Scientist: The binder covers a patch of short helices and loops, partly hydrophobic and partly polar, on a cytochrome c domain-containing protein from a Nitrospirota bacterium.

The target sequence is: MRTLNILNARWSSTSVMILAAVICLAQSADAGRDPDPNIGRQLYQSYCLVCHGPHGDTKGPLAVKLNLKPENLASDKYQKKSISEMALIIGGYERMAGKKMPIWRRAIPESNIEHIAAYIAQIKSADLRFIGDPRRGRLIFRNSCVACHGSRGKGTGILAKLIGAPMSDFSNPESVKRYSDKALLMIIRKGKDKFMPGWEGTLNNKEIVDVASYVRSLSK

The starting binder, our first baseline, is: SDLDLSKEAQLEKLFRNLVHFYRRAKRVIRKQKKPTKKQRKENKNFARFLLMFAKAVLRAIQSGELSHDDPEKQKEIIKTLKKIIKDAKAIIAQ

Folding the sequences together gives this model.
């Protein structure tokens, strides 16, 4: 390690300063950052989903296997709580009945608990069953989507044929079940490829949510 | 399916849908007194979609793949398609 010691003389001072700066920036960004539901989603998937399920409404695979009864995080009881209140519950600062929920302050940083709480606060807001109106969505779909997707979403739109664009059949559940409700909304908002334009700015958020609800309903 | 419709019915359906998009986009842009950087990007992205759509319909008329039985209506459709193409190009160039 003699060359590493020489590199440590030249690199350890510079590398320690760069590494310390990177660590401090990462720690400072997390510590000084408002709770971020995007970070929280990844943490929820890693720590919480196994019991609370992908939608926060129970029936995670471990809870089923162990016959646990986790709290329904999508319920009004939990959706009315502030991020701070949820963070206290997740961290184990409040007394917990049921006793199988880990005391997360012992395992993960407080900022990460706050990120999880921010995700939980939005977990119902991305559920199209609760936020979208598929009847309004049908009207929007007819005016905005049928040229490519076809009148019943079967991928038989006249424009798609004219331009050679491949289209999914929304009436086939296997075509759409791979997309979460949040992913479907993001595709409509931002676009997907050179054929599916982003609709953010042309349709308002309510219209986007309603048409996404209609698309989800086509695969019954 | 819409693909089983006559050439005239297919053209009328596409044209009505395209005009709806064009009018919606114009209304959105007209409300933007001084568009933000994000709004300008969104306007350009949607204008690229309008351009592709209008060009595809125009090419389909020129090739005979789509047509209108009334020659005067077909001339009006072509004129409108060319206007949509021009306006879309102007937005993209901003």
């Amino acid at each position: 390690m003699r060359t590493l010691n020489i590199l440590n003389a030249r690199w350890s001072s510079t590398s320690v300063m760069i590494l310390a700066a990177v660590i401090c920036l990462a720690q400072s960004a997390d510590a000084g950052r408002d709770p971020d539901p995007n970070i929280g989603r990844q943490l929820y998937q890693s720590y919480c989903l196994v019991c609370h399920g992908p939608h926060g409404d129970t029936k995670g695979p471990l809870a089923v296997k162990l016959n646990l009864k986790p709290e329904n995080l999508a319920s009004d009881k939990y959706q009315k709580k502030s991020i701070s209140e949820m963070a206290l519950i997740i961290g184990g600062y409040e007394r917990m009945a049921g006793k199988k929920m880990p005391i997360w302050r012992r395992a993960i940083p407080e900022s990460n608990i706050e990120h999880i709480a921010a995700y939980i606060a939005q977990i119902k807001s991305a559920d199209l069953r609760f936020i979208g109106d598929p009847r309004r969505g049908r009207l929007i779909f007819r005016n905005s989507c049928v040229a490519c997707h076809g009148s019943r979403g079967k991928g038989t739109g006249i424009l798609a044929k004219l331009i050679g664009a491949p289209m999914s059949d929304f009436s086939n559940p296997e075509s759409v079940k791979r997309y979460s409700d949040k992913a479907l909304l993001m595709i409509i908002r931002k676009g997907k490829d050179k054929f599916m334009p982003g609709w953010e700015g042309t349709l308002n958020n309510k219209e986007i949510v309603d048409v996404a609800s209609y698309v989800r309903s086509l695969s019954k | 399916s819409d693909l089983d419709l006559s050439k005239e019915a297919q053209l009328e359906k596409l044209f009505r849908n395209l005009v709806h998009f064009y009018r919606r986009a114009k209304r959105v842009i007209r409300k933007q007194k001084k568009p933000t950087k994000k709004q300008r990007k969104e306007n350009k992205n949607f204008a690229r979609f309008l351009l592709m759509f209008a060009k595809a319909v125009l090419r389909a008329i020129q090739s005979g793949e789509l047509s209108h039985d009334d020659p005067e209506k077909q001339k009006e459709i072509i004129k409108t398609l060319k206007k949509i193409i021009k306006d879309a190009k102007a937005i993209i160039a901003q």

What are the comparisons based on?

Colleague: Structures and outcomes alike are computed, with nothing measured in a lab. Each round mutates the baseline, the best binder so far, and is compared with it.

Scientist: Round one is F to L at position 53, in the binder's second helix. The ring rests on target A147 and L159.

Colleague: That gives a poorer predicted binder. Leucine keeps L159 and reaches I163 but loses A147, so the ring probably fills this hydrophobic spot better.

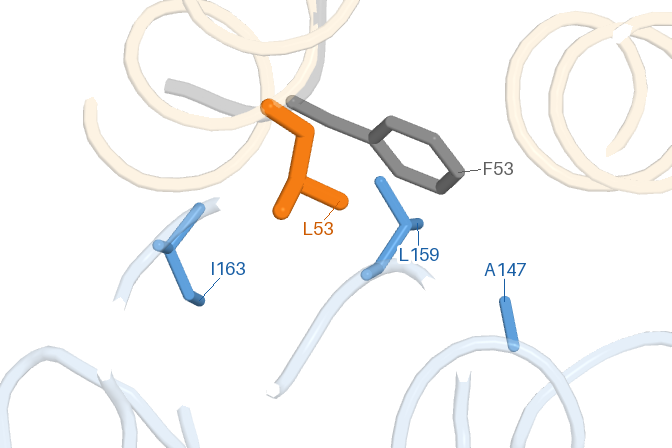
F to L at position 53 near A147, L159 and I163, with the old side chain gray, the new one orange and target residues blue. Only one of the repeated predictions is pictured each time, with dashes for its possible hydrogen bonds; the text goes by what most predictions agree on, which may be fewer bonds.

Scientist: What about A to V at position 60, further along that helix, against target L162?

Colleague: The calculation disfavors it. Valine still touches L162 and adds no partner. Its branched side chain may crowd the spot or suit the helix less.

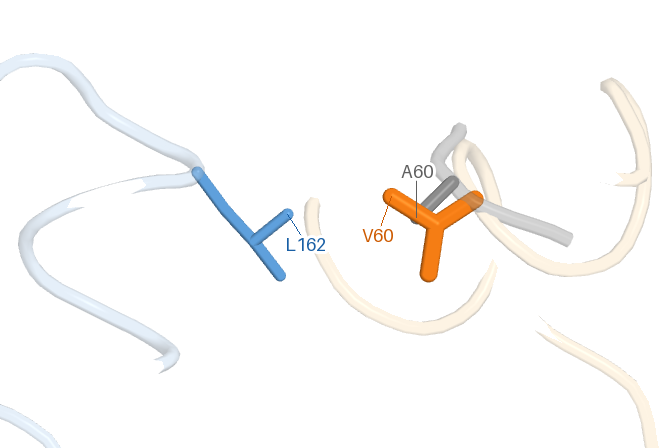
A to V at position 60, beside target L162.

Scientist: Next come N to F at position 17, A to E at 56 and E to G at 65. N17, in the first helix, hydrogen-bonds to target N143's backbone. A56 grazes target L159, L162 and I163, and E65 lies against L162.

Colleague: The set comes out behind in the prediction. F17 trades the hydrogen bond for packing on target S144, A147 and L159. E56 puts a charge against hydrophobic I163, and G65 has no stable contact. Any of these could be responsible.

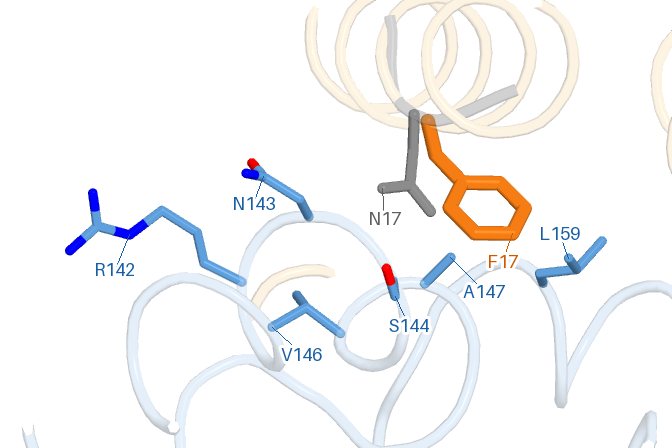
N to F at position 17, near target N143, S144, A147 and L159.

Scientist: And E to Q at position 42? That second-helix glutamate sits against target E200.

Colleague: This is a better predicted binder and becomes the baseline. Glutamine only brushes target E200 and G201, so the benefit probably comes from removing repulsion between two negative charges.

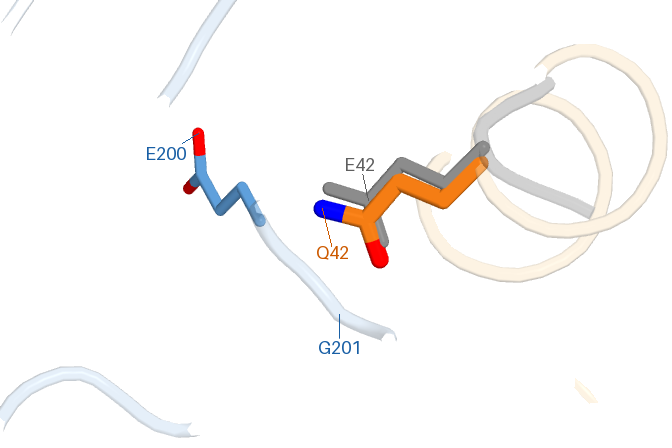
E to Q at position 42, near target E200 and G201.

Scientist: How does H to T at position 20 fare? The histidine leans on target N143.

Colleague: The prediction is about level, so the baseline stands. Threonine makes no lasting contact, suggesting that the histidine contributes little.

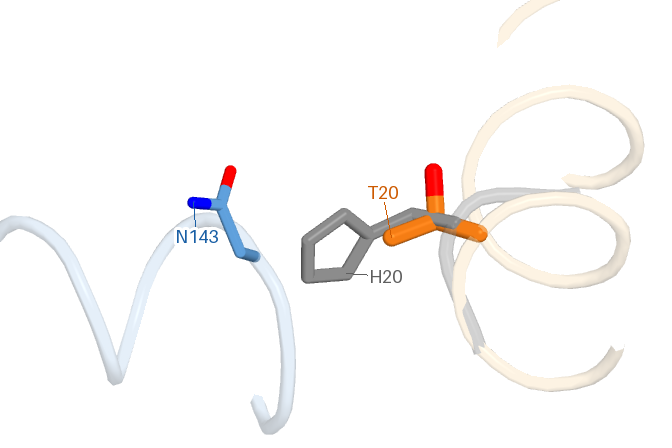
H to T at position 20, with target N143.

Scientist: Now L to P at position 14, Q to T at 42 and A to S at 60. L14 touches target A147, I158 and L159, Q42 skims E200 and G201, and A60 meets L162.

Colleague: Together they are computed to be roughly neutral and aren't kept. P14 retains only I158, T42 grazes G201, and S60 stays on L162. Binder N17 gains hydrogen bonds to the backbone of target C145 and V146, which may offset the lost packing.

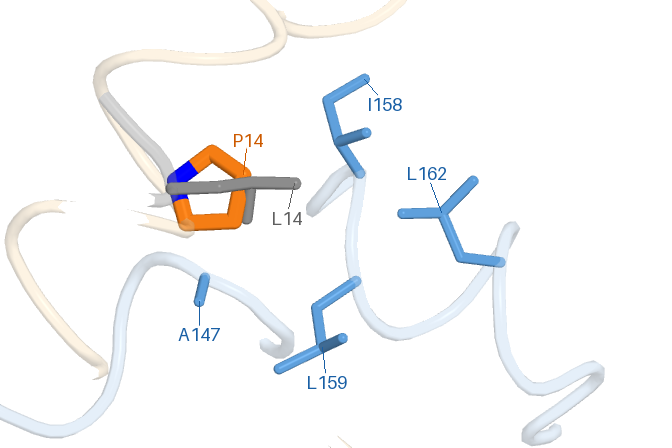
L to P at position 14, near target A147, I158 and L159.

Scientist: What of Q to R at position 42 alone, given glutamine's light contact with target E200 and G201?

Colleague: It comes out neither ahead nor behind, and Q42 stays. Arginine forms a salt bridge with E200 while binder K38 loses its own, so one pairing may simply replace another.

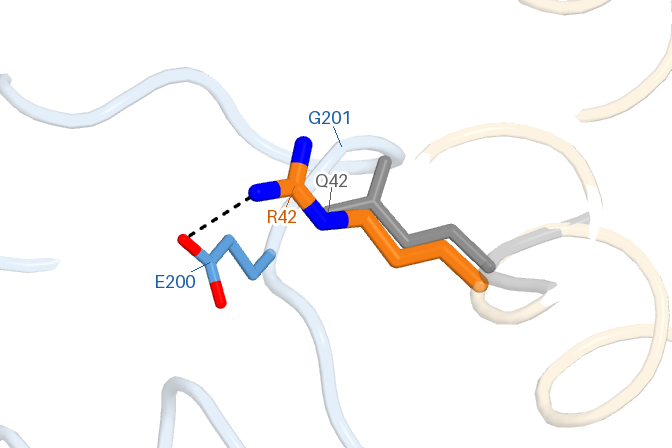
Q to R at position 42, beside target E200 and G201.

Scientist: Take L to W at position 14, F to H at 46 and F to I at 49. L14 covers target A147, I158 and L159, F46 lies on W199 and T202, and F49 on P197 and W199.

Colleague: The calculation strongly disfavors this. The binder can't be placed reliably, so there are no new contacts to interpret. Altering both hydrophobic patches at once may be too much, but no single mutation can be blamed.

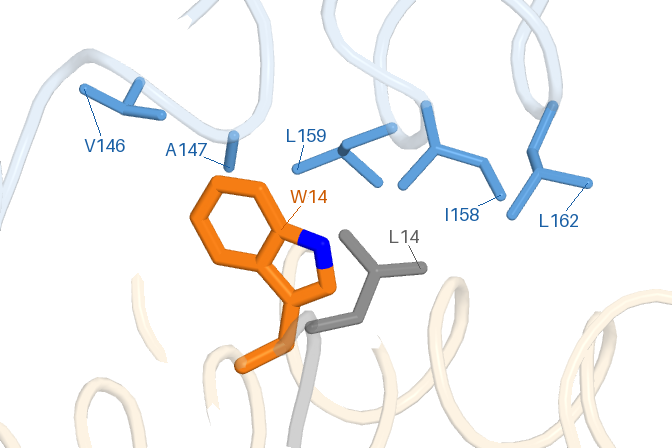
L to W at position 14, with target A147, I158 and L159.

Scientist: And only F to V at position 49, where the ring meets target P197 and W199?

Colleague: That is about as good a predicted binder, leaving the baseline in place. Valine holds P197 and gives up W199, so a full ring seems dispensable here.

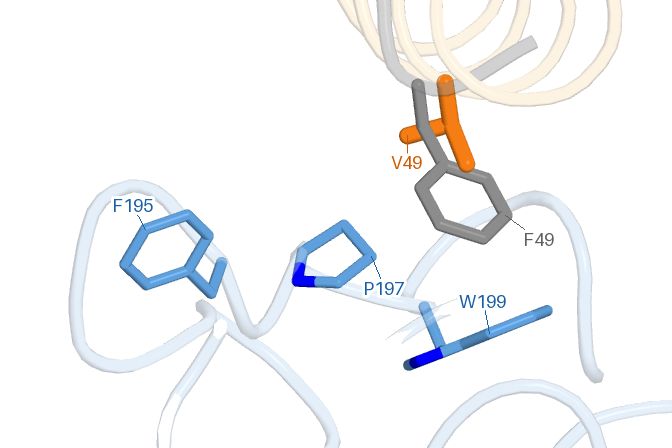
F to V at position 49, near target F195, P197 and W199.

Scientist: Then R to G at position 23, a first-helix residue with no regular target contact?

Colleague: The prediction hardly moves, and R23 remains. Glycine makes no contact either. Neighboring binder R24 loses its packing on target T202, apparently at little cost.

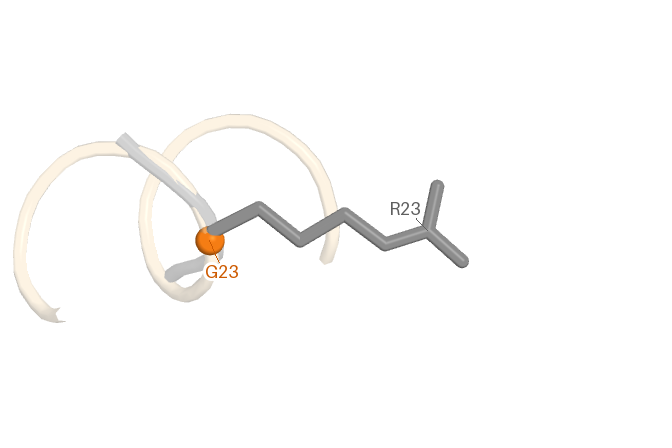
R to G at position 23, with no target residue close enough to draw.

Scientist: What happens with Q to N at position 10? The glutamine rests against target I158.

Colleague: It is computed to be highly unfavorable. Asparagine still touches I158, but binder D2 loses that contact and binder K13 loses its hydrogen bond to target S151. The shorter side chain may unsettle this corner, though the contacts don't fully explain so large a drop.

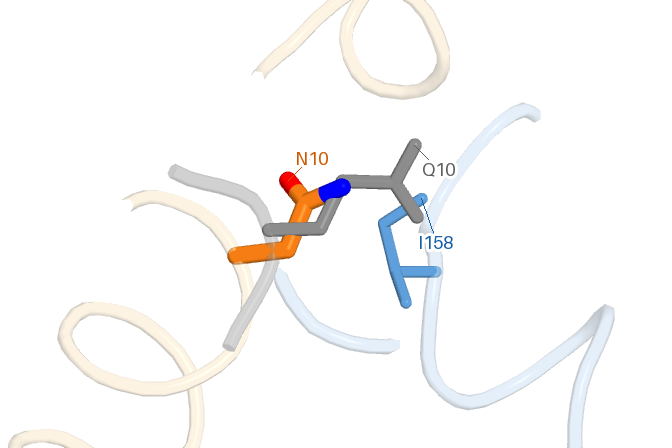
Q to N at position 10, beside target I158.

Scientist: Consider R to K at position 24. Arginine touches target T202 and L203, hydrogen-bonds to T202's backbone and forms a salt bridge with E207.

Colleague: The calculation has no real preference, so R24 stays. Lysine keeps the packing and salt bridge without the hydrogen bond, suggesting that bond is expendable.

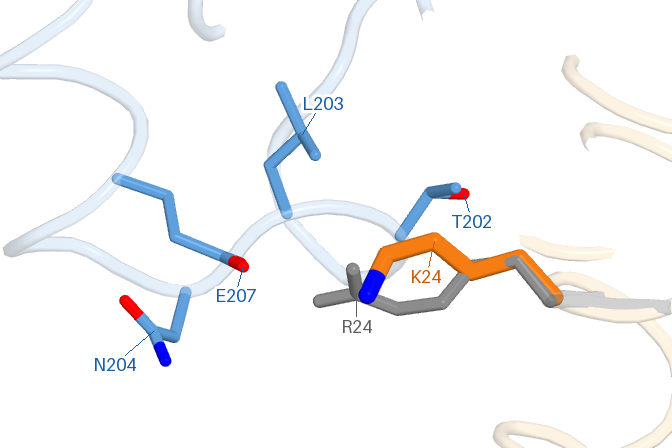
R to K at position 24, near target T202, L203 and E207.

Scientist: How about F to V at position 21, whose ring lies against target N143, S144 and W199?

Colleague: It comes out ahead in the prediction and is carried forward. Valine keeps S144 and W199. Binder D2 and N17 gain hydrogen bonds to the backbone of target S151 and A147 respectively, and binder F46 reaches target P197. A smaller side chain may let the helix settle better.

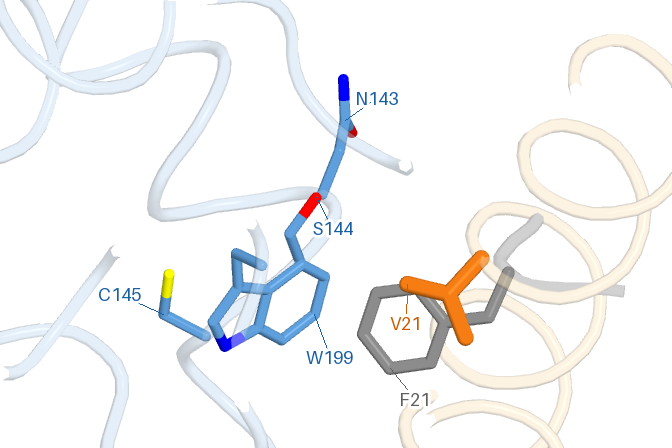
F to V at position 21, near target N143, S144 and W199.

Scientist: Now F to L at position 49, M to R at 52 and E to M at 65. The old residues touch target P197 and W199, I163, and L162, respectively.

Colleague: The result is a far poorer predicted binder. L49 keeps only P197, and M65 scarcely reaches L162. R52 leaves I163 for target F195 and a hydrogen bond to K194's backbone. Since valine is tolerated at 49, I suspect the other two, but neither is isolated.

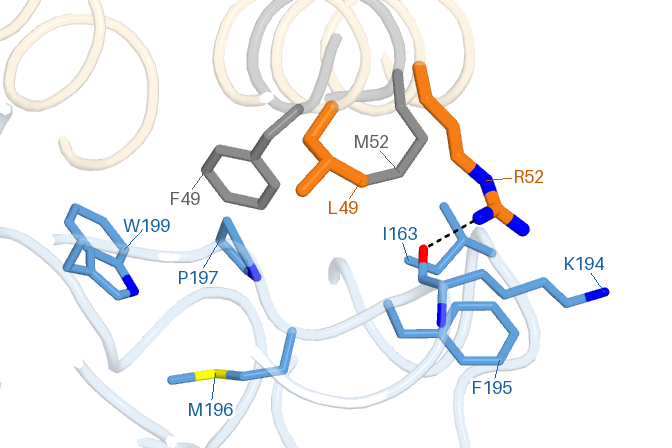
F to L at position 49 and M to R at 52, near target I163, K194, F195 and P197.

Scientist: What about S to D at position 1, K to L at 13 and V to N at 21? S1 grazes target T156, K13 hydrogen-bonds to S151 and touches I158, and V21 contacts S144 and W199.

Colleague: The calculation favors the trio, making it the baseline. D1 hydrogen-bonds to T156, and L13 offers I158 a hydrophobic partner. N21 keeps both contacts and hydrogen-bonds to S144's side chain and backbone. These gains may outweigh the lost bonds to target S151 and E200, though credit can't be divided.

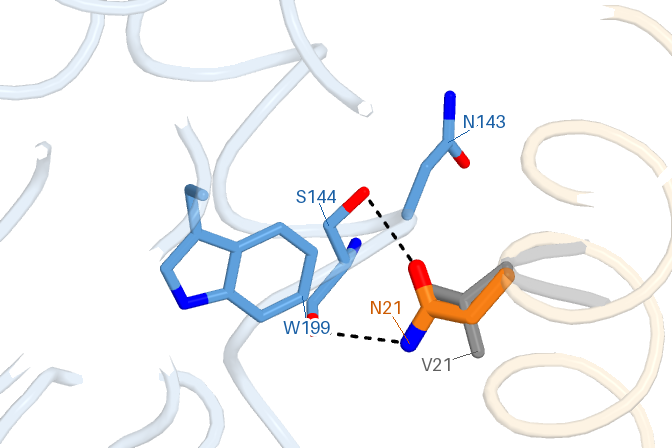
V to N at position 21, near target N143, S144 and W199.

Scientist: And N to W at position 17? Asparagine hydrogen-bonds to the backbone of target N143 and A147 and nestles against S144 and A147.

Colleague: That is computed to be unfavorable. Tryptophan bonds to the backbone of N143 and S144 and reaches L159, but the A147 bond goes. Binder N21 also loses its packing and backbone bond with target S144, so the bulk probably disturbs this polar network.

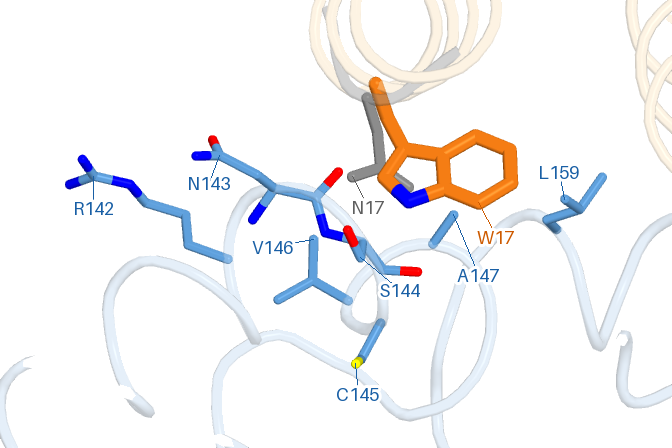
N to W at position 17, near target N143, S144, A147 and L159.

Scientist: Which design is best overall?

Colleague: The one from round fifteen, carrying D1, L13, N21 and Q42. It is a far better predicted binder than the start, with a confidently modelled interface.

Its sequence is: DDLDLSKEAQLELLFRNLVHNYRRAKRVIRKQKKPTKKQRKQNKNFARFLLMFAKAVLRAIQSGELSHDDPEKQKEIIKTLKKIIKDAKAIIAQ

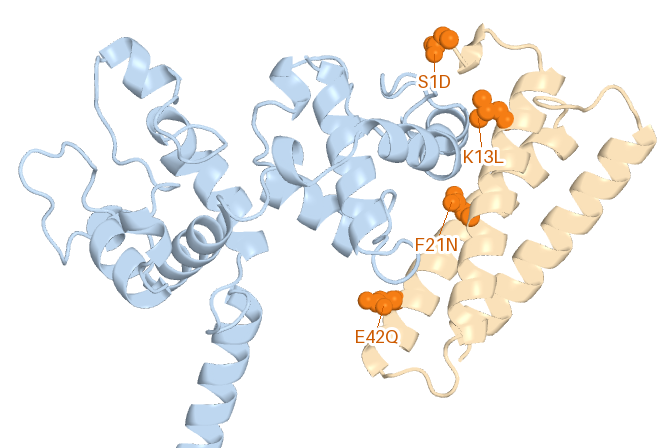
The final complex, with the target pale blue, the binder pale orange and side chains that differ from the start as orange spheres.

Scientist: So what does this target want from a binder?

Colleague: The predictions favor hydrophobic cover for target A147, I158 and L159, supplied by binder L13, L14 and especially F53, with Q10 keeping its length beside I158. Around target N143 and S144, they favor compact side chains at binder positions 17 and 21, both hydrogen-bonding asparagines in the best design. Binder F46 and F49 cover target P197 and W199, though 49 can be smaller. Arginine or lysine at 24 pairs with target E207. The calculations argue against large rings at 17 and 21, valine at 60, and a negative charge at 42 facing target E200.